# Tuning a minibinder against a Pectobacterium AMP-binding protein

The target is an AMP-binding protein from Pectobacterium, possibly a single domain of it.

Target sequence: VDFNATDTDLPHALIHTLFEQQVALTPDATAIVFEEQHITYDELNRRANRLAHHLLSLNVKPDDRVALCLERSPDMVVGLLGILKAGAAYVPLDPAYPAERLAYMLDDAAPVVLLTHSSRRDAFHHALPT

Starting binder sequence: SKKSVYFNFPFPSSGASAEFAERLRRIMEEFDERLDRGEDPEEAFRRAMEQLRELRAEAEKNPELKRILARVRAFMYLLAREYGLPVDF

Predicted starting complex, target first:
């Protein structure tokens, strides 16, 4: 895929499409390594696709805002890719912020879904109304 | 090394493609090293993207290199979002 040589930024639609192109070329190659976890392009893509389908099942519409509040991890990458694959806008929230600050940021952004991790949950399944 | 992001590009040929890939790997490694030293993530990201931009002229000479560079840049934007940096997709 050729993108515009005069544009220095990548459009949202190109980011996950370029990732999918790499998945098609090297599905079994390691895509990321985190704390001795090795995740292949295929596995990362499958997890992101499952999340995207889940978001769509919640009636997330194009350009809806989906907040992501996860620690830096492979799950955060899956979350970002899943939001992009669903056609939604990504809103990052730092889980280290005080609850009052997070509440203010959520009110301001008004996302339709919040993806987060709780003490009794699967990180991959975290979606609103969580 | 919990913040280290290892970006693996399996290259189908030797020669210029392999050398170009190694330079990309070095750029990613320098990014990680700057973060490990406690440098400002926004500045480290900006530097890495500038280094990638400097490779555009060479990448334009070969469609395979151009595609590889585009994919690495896409992955760098994903990483910037992971660090909470204010970049537009």
């Amino acid at each position: 895929v050729d993108f515009n040589a005069t544009d220095t930024d990548l459009p949202h639609a190109l980011i996950h499409t370029l990732f999918e192109q790499q998945v098609a070329l090297t599905p079994d190659a390691t895509a990321i390594v985190f704390e001795e976890q090795h995740i292949t392009y295929d596995e990362l893509n499958r997890r992101a696709n499952r999340l995207a389908h889940h978001l769509l099942s919640l009636n997330v519409k194009p350009d809806d805002r989906v907040a992501l509040c996860l620690e830096r991890s492979p799950d955060m990458v899956v979350g970002l890719l899943g939001i992009l694959k669903a056609g939604a806008a990504y809103v990052p929230l730092d889980p280290a912020y005080p609850a009052e600050r997070l509440a203010y940021m959520l009110d301001d952004a008004a996302p339709v879904v919040l993806l987060t991790h709780s003490s009794r949950r699967d990180a991959f399944h975290h979606a609103l109304p969580t | 090394s919990k913040k280290s992001v290892y970006f693996n590009f399996p290259f189908p040929s030797s020669g210029a493609s392999a050398e170009f890939a190694e330079r990309l790997r070095r750029i990613m490694e320098e990014f990680d090293e700057r973060l490990d030293r406690g440098e400002d993530p926004e500045e480290a990201f900006r530097r890495a993207m500038e280094q990638l931009r400097e490779l555009r002229a060479e990448a334009e000479k070969n469609p395979e290199l151009k595609r590889i560079l585009a994919r690495v840049r896409a992955f760098m934007y994903l990483l910037a979002r992971e660090y909470g940096l204010p970049v537009d997709f």

Every structure and binding outcome here comes from prediction rather than measurement.

## Trial 1

Glu82, in the binder's third helix, changes to Met. The glutamate lies against target Arg72 and Met76 and hydrogen bonds to the backbone of Ser73.

The modelled interaction gets stronger, and this becomes the working design. Methionine gives up the hydrogen bond but keeps the packing and reaches target Val77. This largely nonpolar patch probably suits an uncharged side chain better.

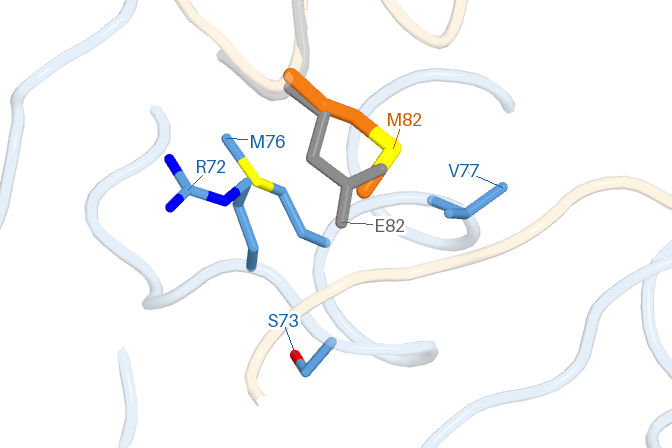
Binder Glu82 to Met near Arg72, Ser73, Met76 and Val77, with the old side chain gray, the new one orange and target residues blue. Dashes in these pictures mark polar contacts in a single prediction; the text goes by what most predictions agree on, which may be fewer bonds.

## Trial 2

Binder Phe7 changes to Met and Met82 to Leu. Phe7, on the first strand, touches target Ile32 and Val77, while Met82 meets Arg72, Met76 and Val77.

The calculation strongly favors the pair, and both carry forward. Met7 keeps only Val77. Leu82 retains its predecessor's packing and adds a backbone hydrogen bond to target Arg72. The helix may sit more snugly, though neither change can be credited alone.

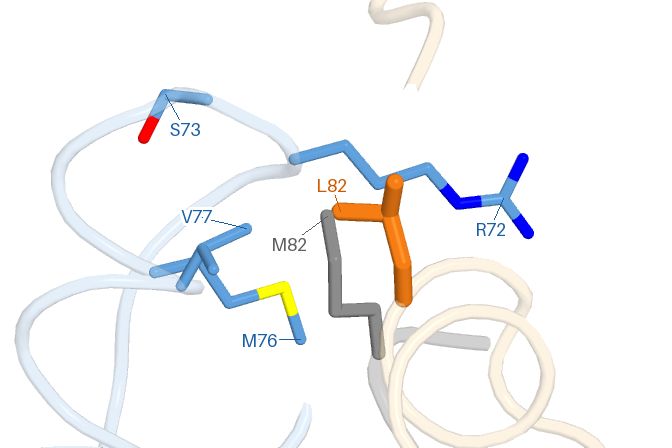
Binder Met82 to Leu, with target Arg72, Met76 and Val77.

## Trial 3

Binder Pro10 changes to Ile and Arg73 to Tyr. The loop proline nestles among target Gln22, Thr26, Ala29 and Tyr41; the arginine, in the third helix, hydrogen bonds to the backbone of target Asp7.

The result is a much poorer predicted binder and is dropped. Ile10 holds only Thr26 and Ala29, and Tyr73 finds no lasting partner. Either loss could be responsible.

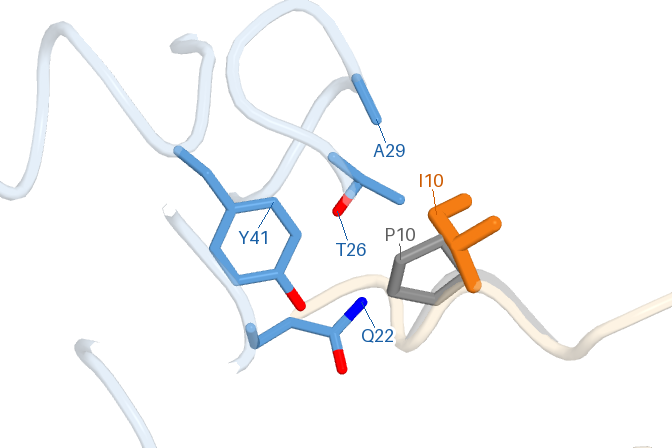
Binder Pro10 to Ile, with target Gln22, Thr26, Ala29 and Tyr41.

## Trial 4

Binder Lys3, which rests on target Phe34, changes to Phe. Glu60, in the second helix and just grazing target Asn4, changes to Thr.

The modelled interaction gets much weaker. Phe3 spreads over target Ile32, Phe34, Arg72, Ser73 and Pro74, but Thr60 has no stable contact, the binder shifts, and its Arg53 and Arg56 lose salt bridges to target Asp7. Packing gained at one end may come at the other's expense.

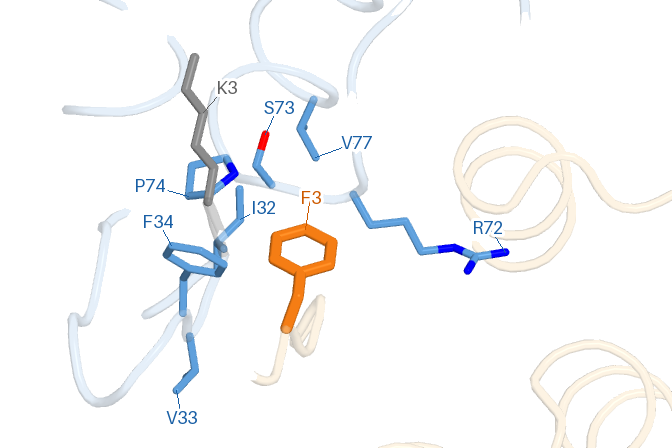
Binder Lys3 to Phe, with target Ile32, Phe34, Arg72, Ser73 and Pro74.

## Trial 5

Phe75, in the binder's third helix, changes to Ala. Its ring only brushes target Tyr41.

This is heavily disfavored by the calculation. Ala75 makes no lasting contact, binder Met7 loses target Val77, and binder Arg53 loses target Asp7. The ring may support the binder's own fold, holding other residues in place.

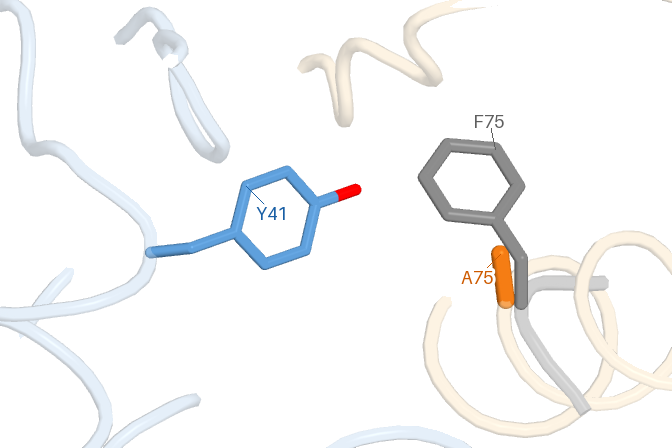
Binder Phe75 to Ala, with target Tyr41.

## Trial 6

Binder Tyr77, a third-helix residue lying against target His12 and Ile15, changes to Leu.

Predicted binding weakens sharply. Leucine keeps Ile15 but not His12, and binder Met7 and Arg53 again lose their partners. A broad aromatic ring probably covers this surface better.

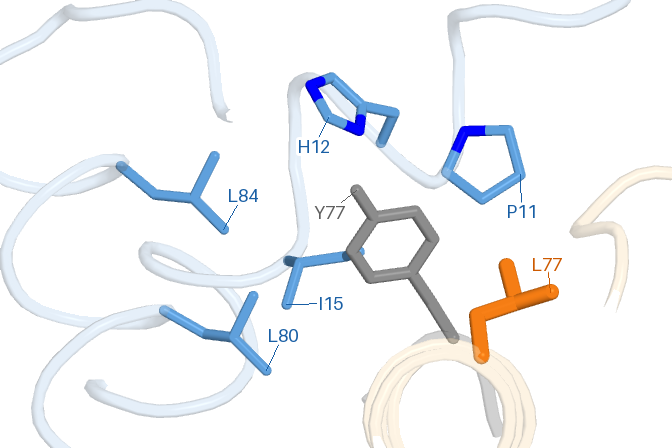
Binder Tyr77 to Leu, with target His12 and Ile15.

## Trial 7

Binder Pro10 changes to Gly, removing the ring that sits among target Gln22, Thr26, Ala29 and Tyr41.

The variant is a far poorer predicted binder and cannot be placed reliably on the target. Proline likely both fills this hollow and stiffens the loop, whereas glycine does neither.

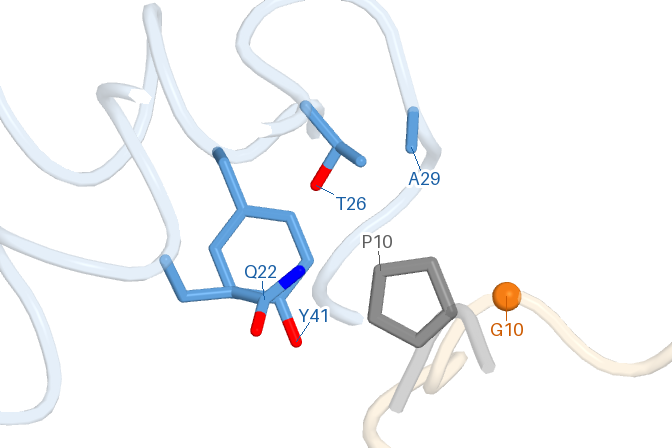
Binder Pro10 to Gly, with target Gln22, Thr26, Ala29 and Tyr41.

## Trial 8

Phe9, in the same binder loop, changes to Leu. The phenylalanine leans on target Gln22.

The calculation strongly disfavors it. Leucine still touches Gln22, but the binder moves, its Pro10 losing target Ala29 and its Ala70 losing target Leu18. The ring's shape may help position the loop against the third helix.

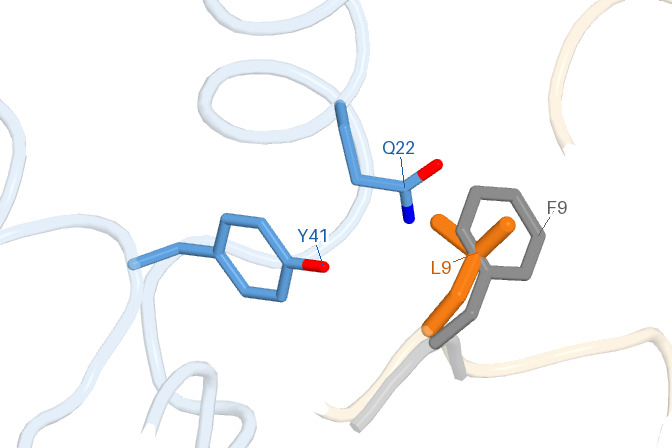
Binder Phe9 to Leu, with target Gln22 and Tyr41.

## Trial 9

Leu78, in the binder's third helix, changes to Val. The leucine reaches target Ile15, Leu80 and Leu81.

The modelled interaction is about the same, and the working design keeps leucine. Valine holds Leu80 and trades the others for target Val77, while binder Tyr77 picks up Leu80. This hydrophobic patch seems to accommodate either size.

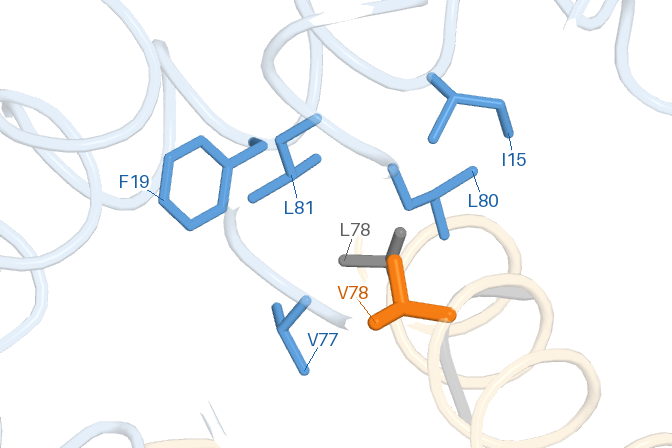
Binder Leu78 to Val, with target Ile15, Val77, Leu80 and Leu81.

## Trial 10

Binder Lys3, in the N-terminal loop and touching target Phe34, changes to Arg.

The calculation favors the change, which joins the working design. Arg3 preserves the positive charge but has no stable partner on the target, so the contacts do not explain the gain.

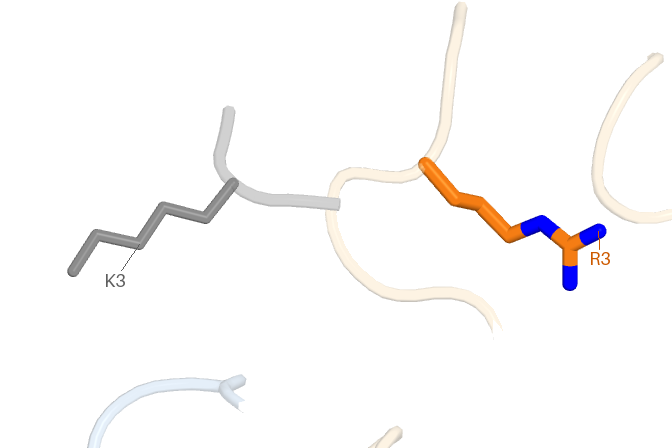
Binder Lys3 to Arg, with no target residue near enough to draw.

## Trial 11

Binder Ala74 changes to Asn and Val87 to Asp. The alanine, in the third helix, fits against target Ile15 and Leu18; the valine, in the C-terminal loop, skims His12.

The modelled interaction becomes far weaker. Asn74 keeps only Leu18, Asp87 has no lasting contact, and binder Ala70 and Arg71 come away from target Leu18. A larger, polar residue may fit poorly against this nonpolar surface, but Asp87 could also contribute.

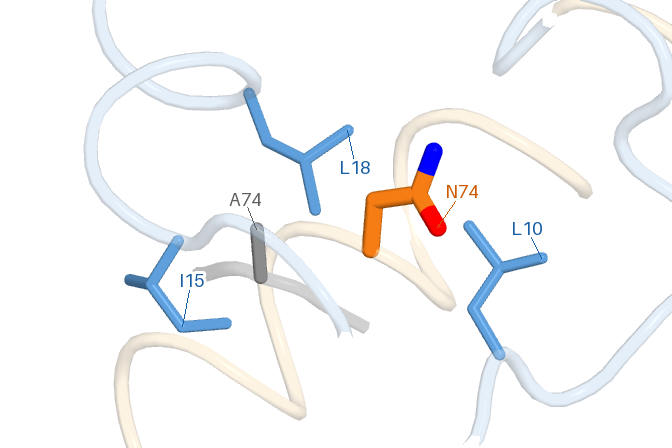
Binder Ala74 to Asn, with target Leu10, Ile15 and Leu18.

## Trial 12

Binder Leu69, a third-helix residue with no stable target contact, changes to Tyr.

This is a poorer predicted binder. Tyrosine gains no partner, while binder Ala74 loses target Ile15 and binder Tyr77 loses His12. The extra bulk may nudge the helix.

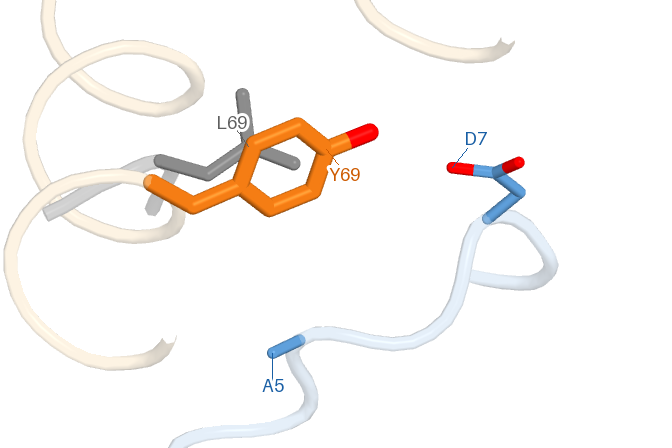
Binder Leu69 to Tyr, with target Ala5 and Asp7.

## Trial 13

In the binder's second helix, Arg53 changes to Ile and Arg56 to Leu. In the current working design, Arg53 has no persistent partner and Arg56 touches target Asp7.

The pair is strongly disfavored by the calculation. Neither replacement holds on to the target. Removing positive charge beside its acidic N-terminal loop plausibly costs electrostatic attraction.

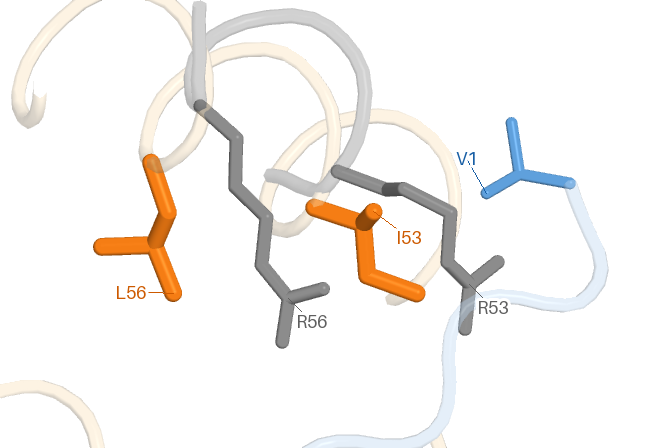
Binder Arg53 to Ile and Arg56 to Leu, with target Val1.

## Trial 14

Binder Arg73, which hydrogen bonds to the backbone of target Asp7, changes to Ile.

The modelled interaction weakens greatly. Ile73 makes no lasting contact, the binder shifts, and its Ala74 and Tyr77 lose target Ile15 and His12, respectively. Like tyrosine in trial 3, isoleucine fails to replace a hydrogen bond that probably tethers the helix.

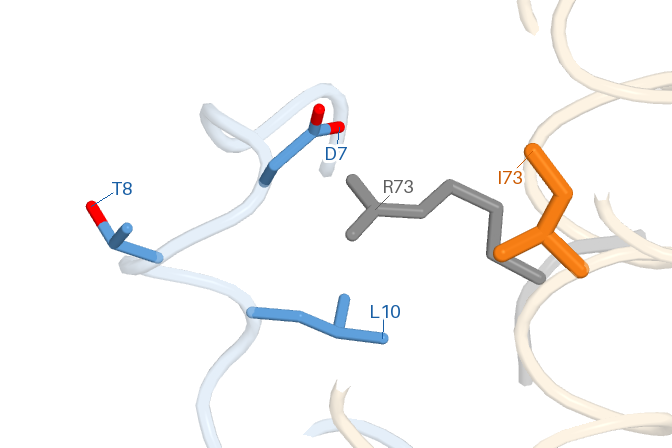
Binder Arg73 to Ile, with target Asp7, Thr8 and Leu10.

## Trial 15

Binder Val5 changes to Arg and Pro10 to Ala. The loop valine tucks against target Phe34, Arg72 and Ser73, and the proline against Gln22, Thr26, Ala29 and Tyr41.

The outcome is a much poorer predicted binder, with no dependable placement. Losing proline may be enough, as in trial 7, though Arg5 could also repel target Arg72.

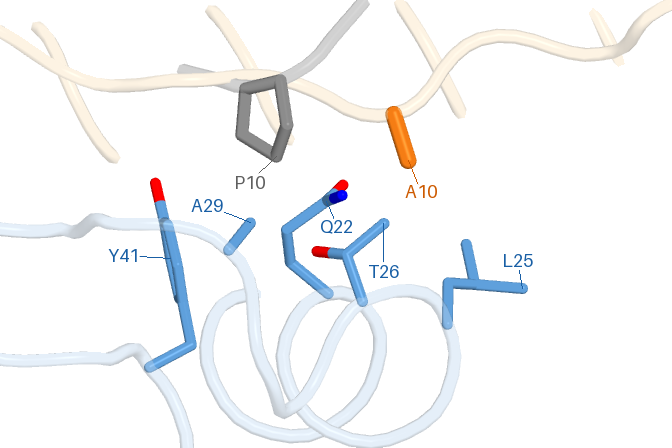
Binder Pro10 to Ala, overlaid on the earlier pose with target Gln22, Thr26, Ala29 and Tyr41.

## Trial 16

Binder Arg81 changes to Met and Asp88 to Gly. The arginine, in the third helix, lies across target Leu80 and Tyr90; the aspartate, in the C-terminal loop, grazes Thr8.

The modelled interaction gets stronger, and both changes are kept. Met81 adds target Leu84 to the existing packing, while Gly88 brushes Asp9. Methionine may suit this hydrophobic surface better, and removing a negative charge near target Asp9 may help too.

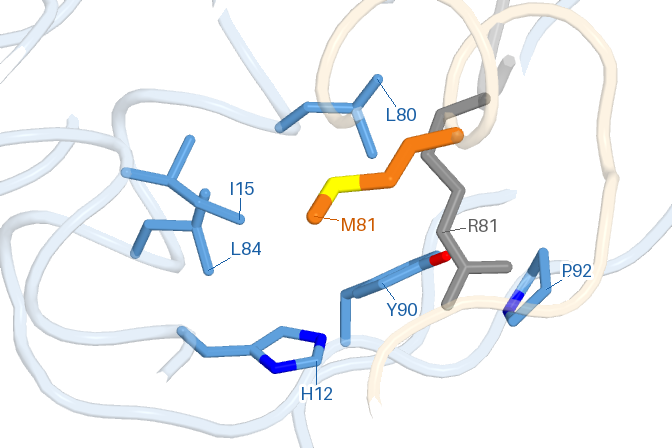
Binder Arg81 to Met, with target Leu80, Leu84 and Tyr90.

## Trial 17

Binder Phe9, against target Gln22, changes to Met. Binder Tyr77, now against target Leu10 and Ile15, changes to Lys.

The calculation disfavors the pair. Both new residues keep the old partners, so contacts alone do not explain the decline. As in trials 6 and 8, aromatic shape may matter.

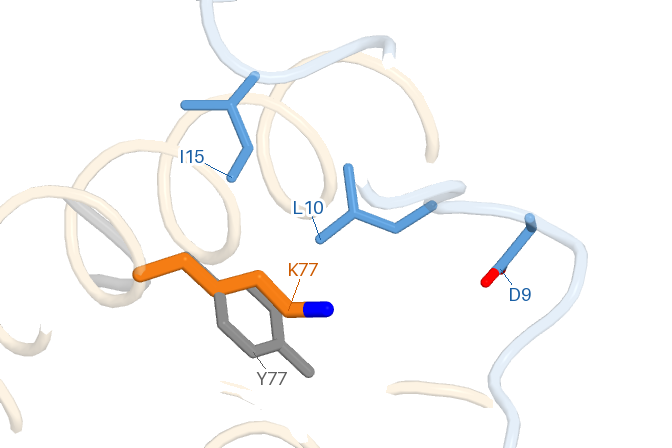
Binder Tyr77 to Lys, with target Asp9, Leu10 and Ile15.

## Trial 18

Binder Ser4 changes to Glu and Arg71 to Val. The loop serine skims target Val33, Phe34 and Arg72. The arginine stretches from the third helix over target Leu18, Gln21 and Gln22, hydrogen bonding to Gln22.

This gives a poorer predicted binder. Glu4 forms a salt bridge with target Arg72, but Val71 reaches only Leu18. Although binder Arg67 takes up a hydrogen bond to Gln22, the gains may not repay the lost packing.

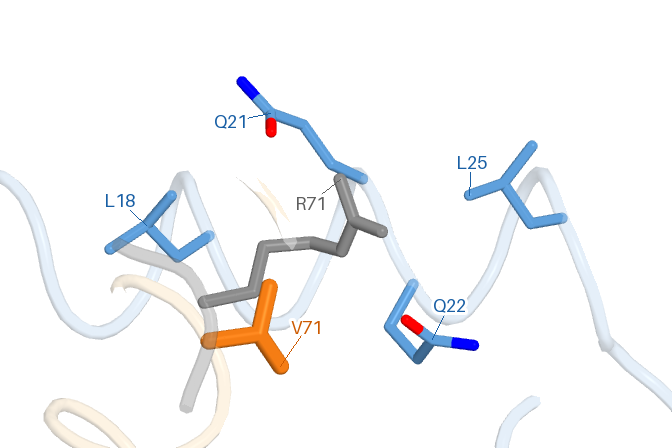
Binder Arg71 to Val, with target Leu18, Gln21, Gln22 and Leu25.

## Trial 19

Binder Arg53 and Arg56 both change to Ile. Arg53 has no stable contact, and Arg56 now only brushes target Thr6 and Asp7.

The modelled interaction gets much weaker. Neither isoleucine engages the target, the binder shifts, and its Pro10 loses target Gln22. As in trial 13, charge may count even without close contact.

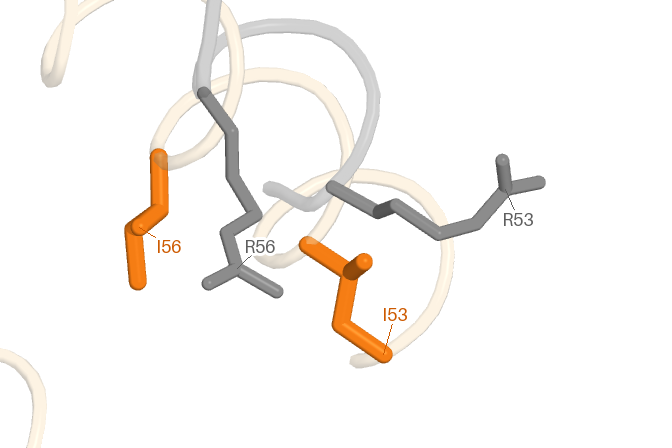
Binder Arg53 to Ile and Arg56 to Ile, with no target residue near enough to draw.

## What the predictions favor

The best design comes from trial 16 and is a far better predicted binder than the start, with a confidently modelled interface. It carries Lys3 to Arg, Phe7 to Met, Arg81 to Met, Glu82 to Leu and Asp88 to Gly.

Final binder sequence: SKRSVYMNFPFPSSGASAEFAERLRRIMEEFDERLDRGEDPEEAFRRAMEQLRELRAEAEKNPELKRILARVRAFMYLLAMLYGLPVGF

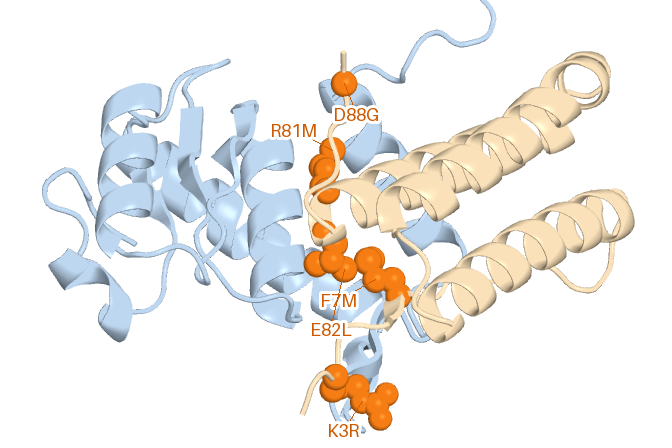
The final complex, with the target pale blue, the binder pale orange and side chains that differ from the start as orange spheres.

The predictions favor a binder strand whose Tyr6 and Asn8 form backbone hydrogen bonds with target Val33 and Ala31, flanked by nonpolar Val5 and Met7. The following loop does best with aromatic Phe9 against target Gln22 and rigid Pro10 beside target Thr26, Ala29 and Tyr41.

Along the binder's third helix, they favor small Ala74 against target Leu18, aromatic Tyr77 over target Leu10 and Ile15, and nonpolar residues at 78, 81 and 82 covering target Met76, Val77, Leu80 and Leu84. Around the edge, they favor arginines: binder Arg71 by target Gln22, and binder Arg53, Arg56 and Arg73 toward the acidic loop around target Asp7.

The calculations argue against replacing the binder's Pro10, swapping those arginines for hydrophobic residues, stripping the rings from positions 9, 75 and 77, or enlarging Leu69, even where the original side chain has little direct contact with the target.